Engineer: The target is a HIT family protein from Micrococcales: MATRSHEPQQYVCPFCQLQRGNFDEWNRPSDIVAVSEHAYARVAPKWWPNNPGAVLVMPRMHVENIYALPSDIGHDLWDLTQRIATGVRASYDCEGTSIRQHNEPAGDQDVWHVHVHVFPRFVGDELYLRHRESEWVTPDERAHFGQLLRRELGEPIDFGELGTPLG

The starting design is a 79-residue minibinder: GPPLTEAELRILIYLAKVKLKLTYQARNAGGPSEAARRSMFSSALRDALRDARENADEIIEQLRAKLARYQEELERVQQ

Predicted complex (target, then binder):
């Protein structure tokens, strides 16, 4: 079956821009909390009101959706997602985590690059009732969460010369 | 590991305050809204909400103690 695509022509992928070192208000080196062979994780630039410091985990390779994701990359992506969820649980003292991944417009995808959300969860936070209440957060607020998570994960990040995709 | 920085303490205070806010809301609301009830998919979540409401005073006490410790440490680091 032919894989359909929703990605516009000449799409400028924000996650690929971050990996290339094309930083802006929404994409800072301090957002990155872990890197693996085929994936990386960052503090999300938008948060829901009761779920601050949510993390996005993405393959380094540009892959639009889960249907095109190579299996070996998918295994590495999931391993990193597990590490992130464990680190969030340990450092945020949250009461649970939720993991979501969206494909195609009907599945609520709005960035055409596979990304896995890891949300800290608190009883009563109403994450699924508040999907329209996300707000952009400042680079400084995100950077502090990035620092907390890197400390928890014991993960050195080598971004000396940014702008080259990893591996 | 290294001691917590001012920035890290501010984040931990923020997270504890989120949980405190939600715990007060659970205690004071008398129950979830109609929309929230319709969106709760499992009895485990409903039980967790009930437990949070029934144990709210203990949870609040623990969170306030945690906040006090972080706030004391933040003041010390700022000096």
């Amino acid at each position: 079956m032919a894989t359909r695509s929703h990605e516009p022509q000449q799409y400028v992928c924000p996650f690929c821009q971050l990996q290339r070192g094309n930083f802006d208000e929404w994409n800072r080196p301090s957002d990155i909390v872990a890197v693996s062979e085929h994936a990386y994780a960052r503090v999300a630039p938008k948060w829901w009101p009761n779920n601050p410091g949510a993390v996005l985990v993405m393959p380094r390779m540009h892959v639009e959706n889960i249907y095109a994701l190579p299996s070996d990359i998918g295994h590495d992506l999931w391993d990193l997602t597990q590490r992130i969820a464990t680190g969030v649980r340990a450092s945020y003292d949250c009461e649970g985590t939720s993991i979501r991944q969206h494909n195609e417009p009907a599945g609520d995808q709005d960035v055409w690059h596979v990304h896995v959300h890891v949300f800290p969860r608190f009883v009563g936070d109403e994450l699924y009732l508040r999907h329209r209440e996300s707000e952009w957060v400042t680079p400084d607020e995100r950077a502090h969460f990035g620092q907390l998570l890197r400390r928890e994960l014991g993960e050195p990040i080598d971004f000396g010369e940014l702008g080259t995709p990893l591996g | 590991g290294p001691p917590l920085t001012e920035a890290e303490l501010r984040i931990l205070i923020y997270l504890a305050k989120v949980k405190l806010k939600l715990t007060y809301q659970a205690r004071n609301a008398g129950g979830p809204s109609e929309a929230a009830r319709r969106s709760m998919f499992s009895s485990a979540l409903r039980d967790a909400l009930r437990d949070a409401r029934e144990n709210a005073d203990e949870i609040i006490e623990q969170l306030r103690a945690k906040l006090a410790r972080y706030q004391e440490e933040l003041e010390r680091v700022q000096q």

Where do they meet?

Analyst: Every structure here is modeled, and every verdict on binding is a prediction from that model, with nothing measured. The binder's first helix lays I11, Y14 and L15 against target F145, in a patch that includes P52, Y92, H144 and L148, while binder E8 pairs with target R151. Further along that helix, L22 reaches target loop residues N50, F122 and D125. The second helix touches target L129, and the third meets target V123 and D93.

Engineer: Binder A35, in the second helix, only grazes target L129. Does the A35M candidate gain or lose affinity compared with the start?

Analyst: Neither; predicted affinity is conserved. The methionine finds no stable partner. Elsewhere, binder R37 pairs with target E126, but binder E34 approaches the same negative charge, and some packing near the binder's N-terminus goes. These shifts may offset each other. The start remains the current lead.

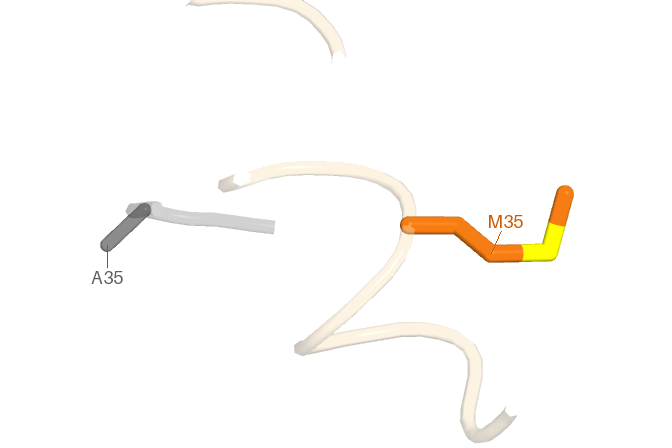
The A35M swap, with the old side chain gray and the new one orange; target residues, blue in close-ups, are too distant to appear here. Here and below, any dashes link polar atoms that lie close in one sampled model; the discussion ignores those that don't recur across predictions.

Engineer: Binder P2, in the opening loop, makes a backbone hydrogen bond to target R151. Does P2W strengthen the binder's hold?

Analyst: No, predicted binding stays roughly where it was. The hydrogen bond goes and the tryptophan merely brushes R151, suggesting that neither matters much. The swap is not kept.

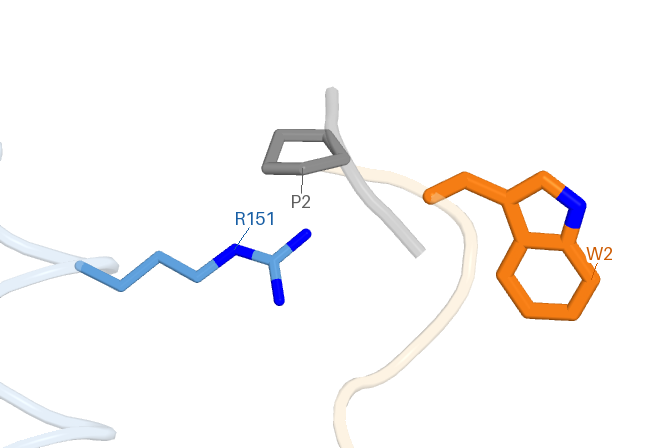
The P2W swap beside target R151.

Engineer: Binder L22, in the first helix, rests against target N50, F122 and D125. Claim: the L22R candidate binds better than the current lead. Agree or disagree?

Analyst: Disagree; it is predicted to bind far worse. No reliable bound arrangement emerges, so there are no new contacts to read. A plausible reason is that leucine covers the F122 ring with a compact nonpolar group, whereas arginine brings a charge that is costly to shield from water. L22 stays.

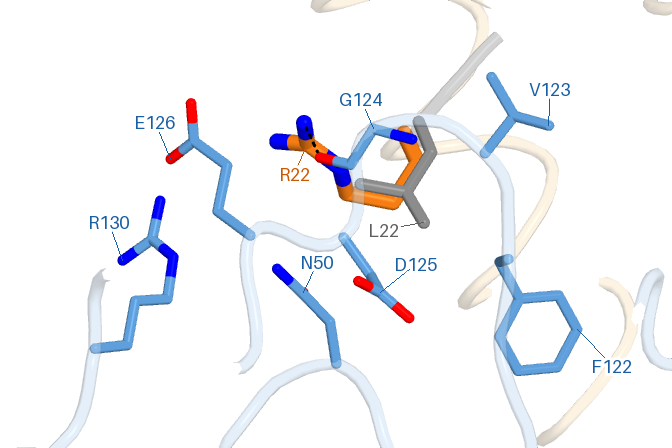
The L22R swap with nearby target residues, including N50, F122, D125 and E126.

Engineer: Does P2E, replacing the proline whose backbone bonds to target R151, weaken the interaction?

Analyst: No, the modeled interaction is essentially unaffected. Glutamate forms a salt bridge with R151, while binder L4 loses its contact there and binder T5 loses its hydrogen bond to target Q147. A charge pair on a loose chain end probably earns little, since water competes for both partners. The current lead is unchanged.

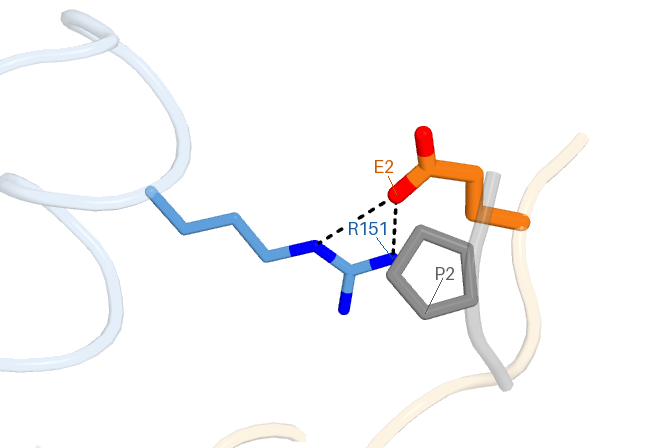
The P2E swap beside target R151.

Engineer: Binder Y14, in the first helix, lies against target P52 and F145. Explain whether Y14K gains or loses affinity.

Analyst: It gains predicted affinity and becomes the current lead. Lysine keeps both contacts, presumably through the hydrocarbon stretch of its side chain. Binder V18 now also meets target P52, and binder A48 meets target V123. The slimmer residue may let the binder settle more comfortably, and its positive tip may suit nearby target E141.

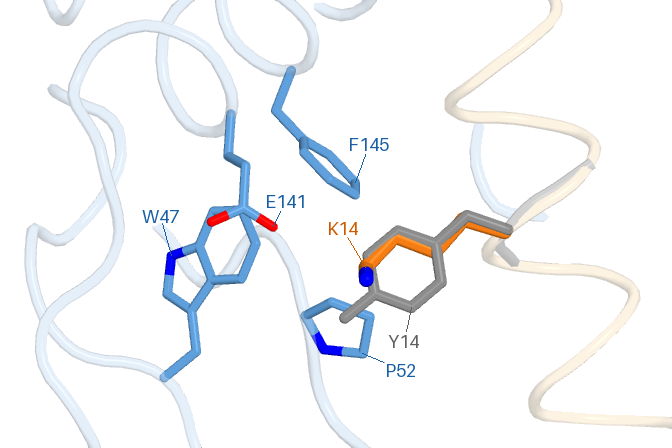
The Y14K swap among target W47, P52, E141 and F145.

Engineer: With K14 in place, does A35W strengthen the hold? The alanine has just a glancing contact with target L129.

Analyst: No, computed binding gets weaker, so alanine stays. Tryptophan makes no lasting contact with the target, and the contacts do not explain the loss. Since methionine is tolerated in the starting design, the rigid bulk of the ring may be the difficulty.

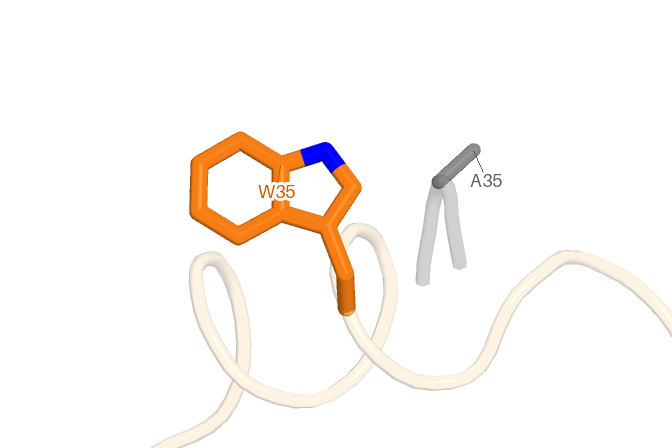
The A35W swap, with no target residue near enough to draw.

Engineer: Binder K66, in the third helix, forms a salt bridge with target D93. Suppose I claim that K66M makes a better binder. Do you agree?

Analyst: I disagree; it is expected to bind worse. Methionine has a similar shape but no charge, and it no longer engages the target. Binder V18 also loses contact with target F122. The charge pair with D93 appears useful, and K66 is retained.

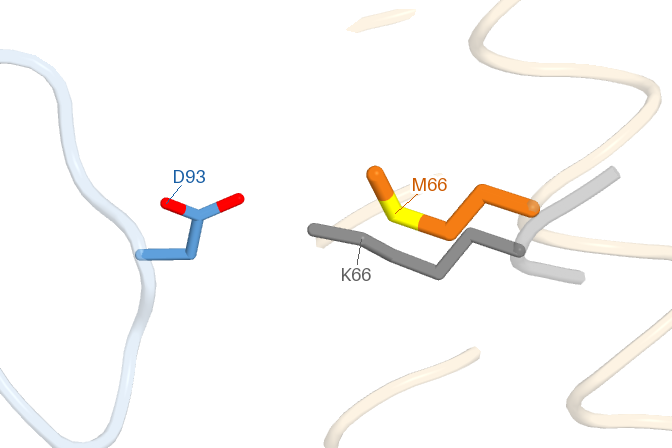
The K66M swap beside target D93.

Engineer: Binder A52, also in the third helix, scarcely reaches target V123. Does A52Q weaken the interaction?

Analyst: No, the predicted interaction tightens. Glutamine lies against V123 and hydrogen-bonds to its backbone. It seems long enough to cross a gap that alanine leaves, and its amide gives the loop's backbone a polar partner. The current lead is now Y14K/A52Q.

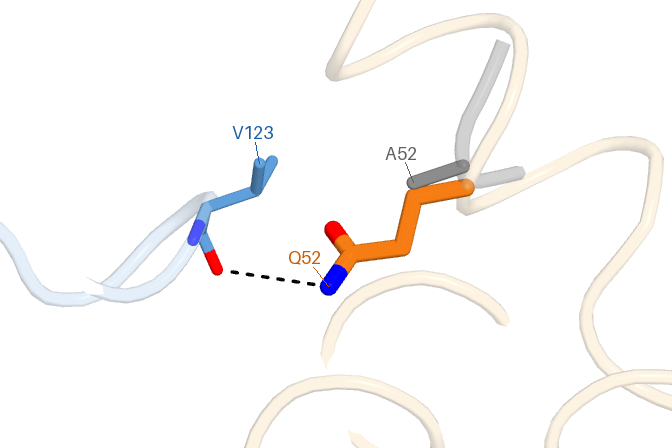
The A52Q swap beside target V123.

Engineer: Binder R46 sits in the third helix with no persistent target contact. Does R46I gain or lose affinity?

Analyst: It loses affinity in the prediction and is set aside. Isoleucine does not engage the target either, so the contacts offer no explanation. The effect could lie within the binder, as isoleucine branches close to the backbone and generally suits a helix less well than arginine.

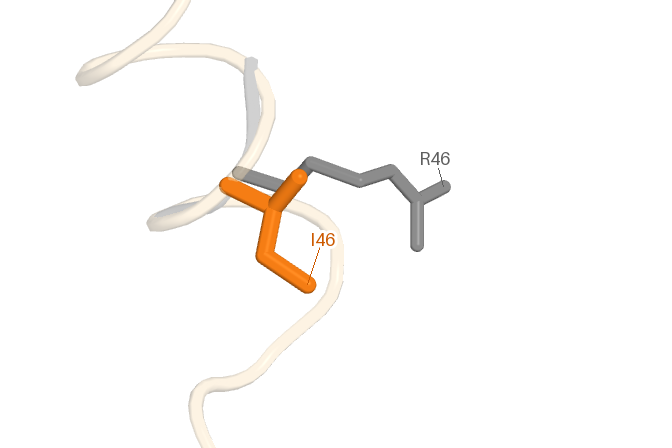
The R46I swap, with no target residue within drawing range.

Engineer: Binder S33, in a loop, lightly touches target E126. Does S33E strengthen the binder's grip?

Analyst: No, modeled binding weakens. The glutamate has no steady partner, although binder R37 gains a salt bridge with E126. Adding negative charge near the target's acidic D125 and E126 may cost more than that bridge returns. Serine stays.

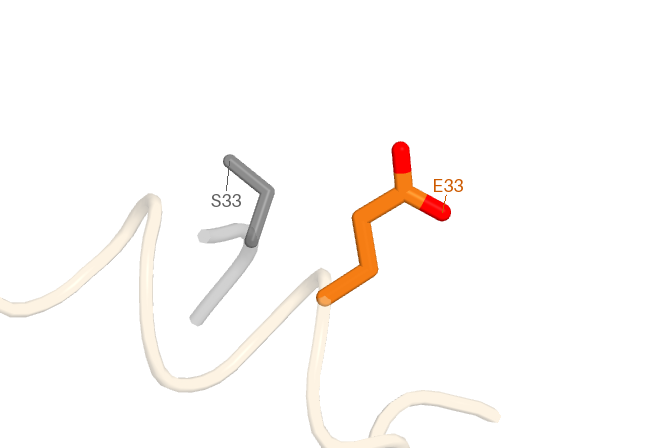
The S33E swap, with no target residue close enough to show.

Engineer: Take P2Y, at the proline with the backbone bond to target R151. Claim: this candidate beats the current lead. Agree or disagree?

Analyst: Disagree; predicted binding is about equal, and proline stays. Tyrosine leans on R151 in place of the hydrogen bond. With tryptophan, glutamate and tyrosine all making little difference, this position looks peripheral.

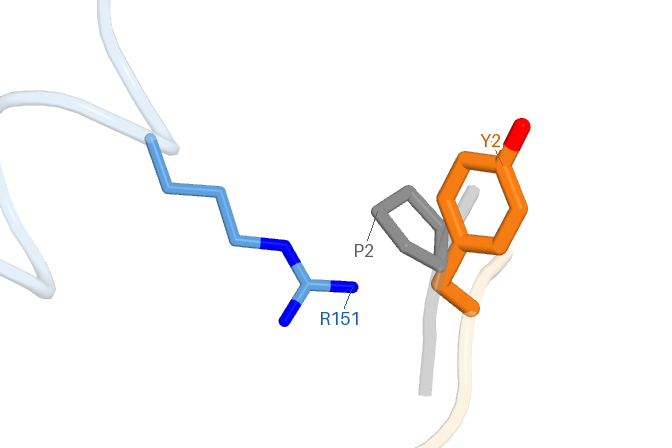
The P2Y swap beside target R151.

Engineer: In the current lead, binder K14 contacts target P52 and F145 and also forms a salt bridge with E141. Does K14R weaken the interaction?

Analyst: Yes, the predicted weakening is large, and the candidate has no trustworthy docked structure. Arginine keeps the positive charge, so charge alone cannot explain the preference for lysine. Its broad, flat end may fit poorly here. Tyrosine is bulky too and still docks, so the trouble may be placing a wide charged group against nonpolar residues. K14 is kept.

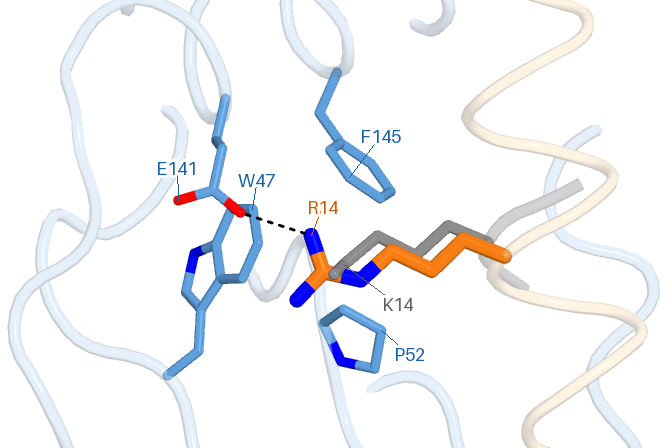
The K14R swap among target W47, P52, E141 and F145.

Engineer: Binder Q52 touches target V123 and bonds to its backbone. Explain whether Q52Y gains or loses affinity.

Analyst: It loses computed affinity. Tyrosine still contacts V123, but the hydrogen bond is gone, and binder V18 and A48 come away from target F122 and V123, respectively. That suggests glutamine's value lies in its well-placed amide and modest width, and it stays.

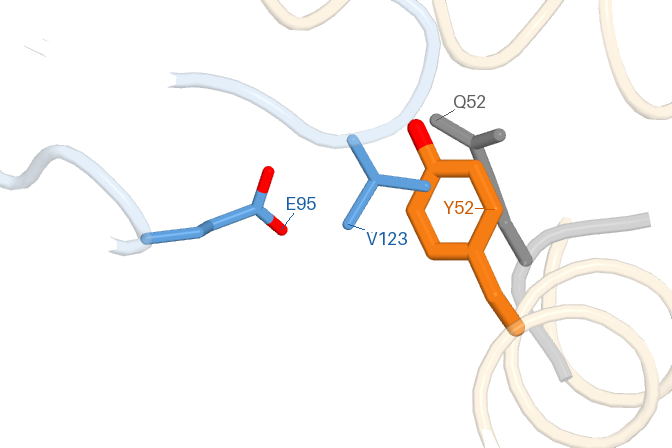
The Q52Y swap near target E95 and V123.

Engineer: Binder L15, in the middle of the first helix, sits against target P52, Y92 and F145. Does L15M strengthen the hold?

Analyst: Yes, it strengthens predicted binding. Methionine keeps those partners and adds target F122, probably because its longer, unbranched chain can thread between the aromatic rings. Binder T5, A7 and R10 also gain contacts with target R151, Q147 and H144, respectively. Binder P2 and P3 give up their backbone bonds to R151, and binder L22 leaves target N50. L15M joins Y14K/A52Q in the current lead.

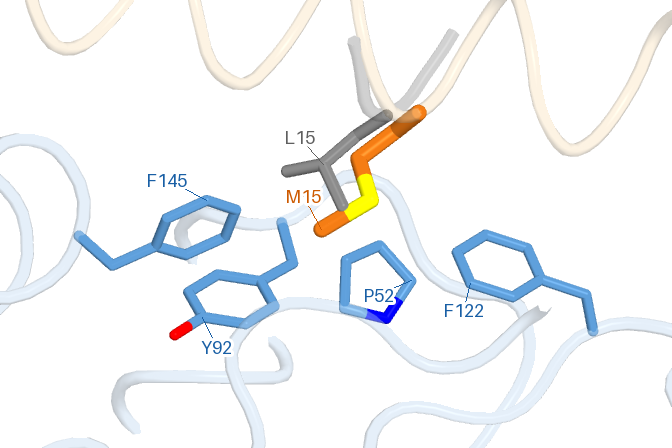
The L15M swap among target P52, Y92, F122 and F145.

Engineer: Binder K19, in the first helix, lies against target F122 and D93, with both a salt bridge to D93 and a hydrogen bond to its backbone. Would you agree that K19R binds better?

Analyst: No, it is predicted to bind worse. Arginine keeps the F122 contact but moves its salt bridge to target E95, abandoning D93 and the backbone bond. Lysine's reach appears better matched to this loop, so it stays.

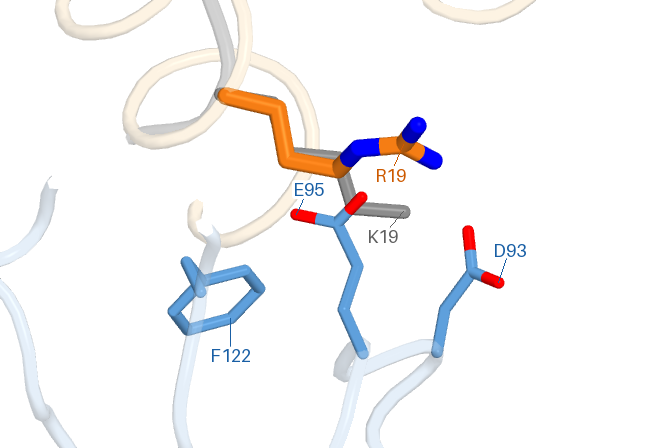
The K19R swap among target D93, E95 and F122.

Engineer: Does K19E, replacing that same lysine at target D93 and F122, weaken the interaction?

Analyst: Yes, severely in the prediction, with no dependable placement of the binder. Glutamate cannot donate the hydrogen bond, and it would put a negative charge beside target D93 and E95. Repulsion would explain why it fares worse than arginine. The current lead stands.

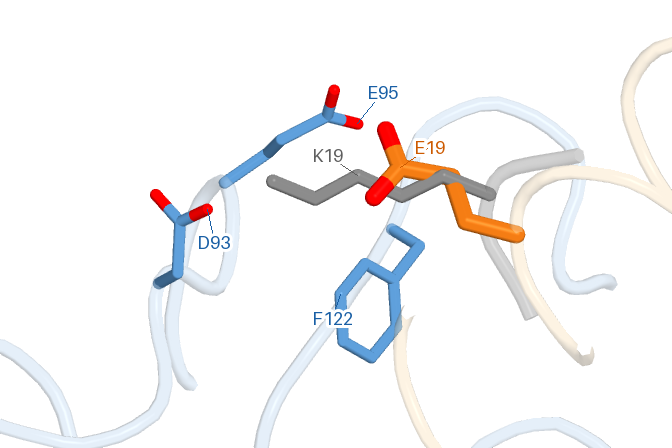
The K19E candidate laid onto the earlier design's pose, with target D93, E95 and F122.

Engineer: Binder A48, in the third helix, rests on target V123. Does A48W gain or lose affinity?

Analyst: It loses predicted affinity and is not kept. Tryptophan still touches V123, but binder Q52, a helical turn away, loses its hydrogen bond to that residue's backbone. The large ring may hold the helix off the loop or crowd the glutamine.

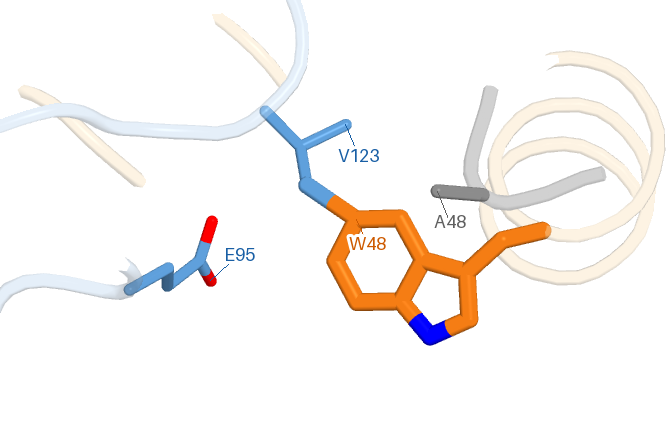
The A48W swap near target E95 and V123.

Engineer: Which design comes out best overall?

Analyst: Y14K/L15M/A52Q, which is predicted to bind far better than the start and has a confidently modeled interface. Its sequence is: GPPLTEAELRILIKMAKVKLKLTYQARNAGGPSEAARRSMFSSALRDALRDQRENADEIIEQLRAKLARYQEELERVQQ

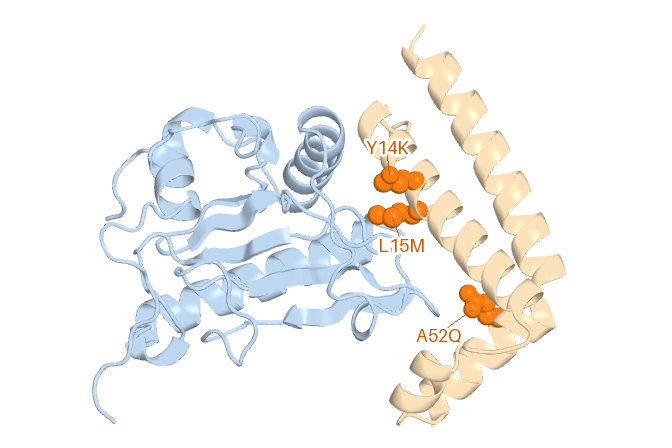
The whole final complex, with the target pale blue, the binder pale orange and the side chains that differ from the start as orange spheres.

Engineer: What does this target want from a binder?

Analyst: The predictions favor a first helix that presents nonpolar side chains, at binder positions 11, 15 and 18, to the patch formed by target P52, Y92, F122, F145 and L148. Flexible methionine is preferred to leucine at 15, and leucine is much preferred to arginine at 22. Around that core, they favor lysines facing the target's acids: binder K14 at E141, and binder K19 and K66 at D93. On the third helix, they favor glutamine at 52 to bond with the backbone of target V123, with a small neighbor at 48.

They disfavor treating arginine as a substitute for lysine at binder positions 14 and 19, reversing the charge at 19, or removing it at 66. Large aromatics at 35, 48 and 52 also fare poorly, as do glutamate at 33 and isoleucine at 46, so even a residue with little target contact can matter. Binder position 2 accepts varied side chains with little predicted effect.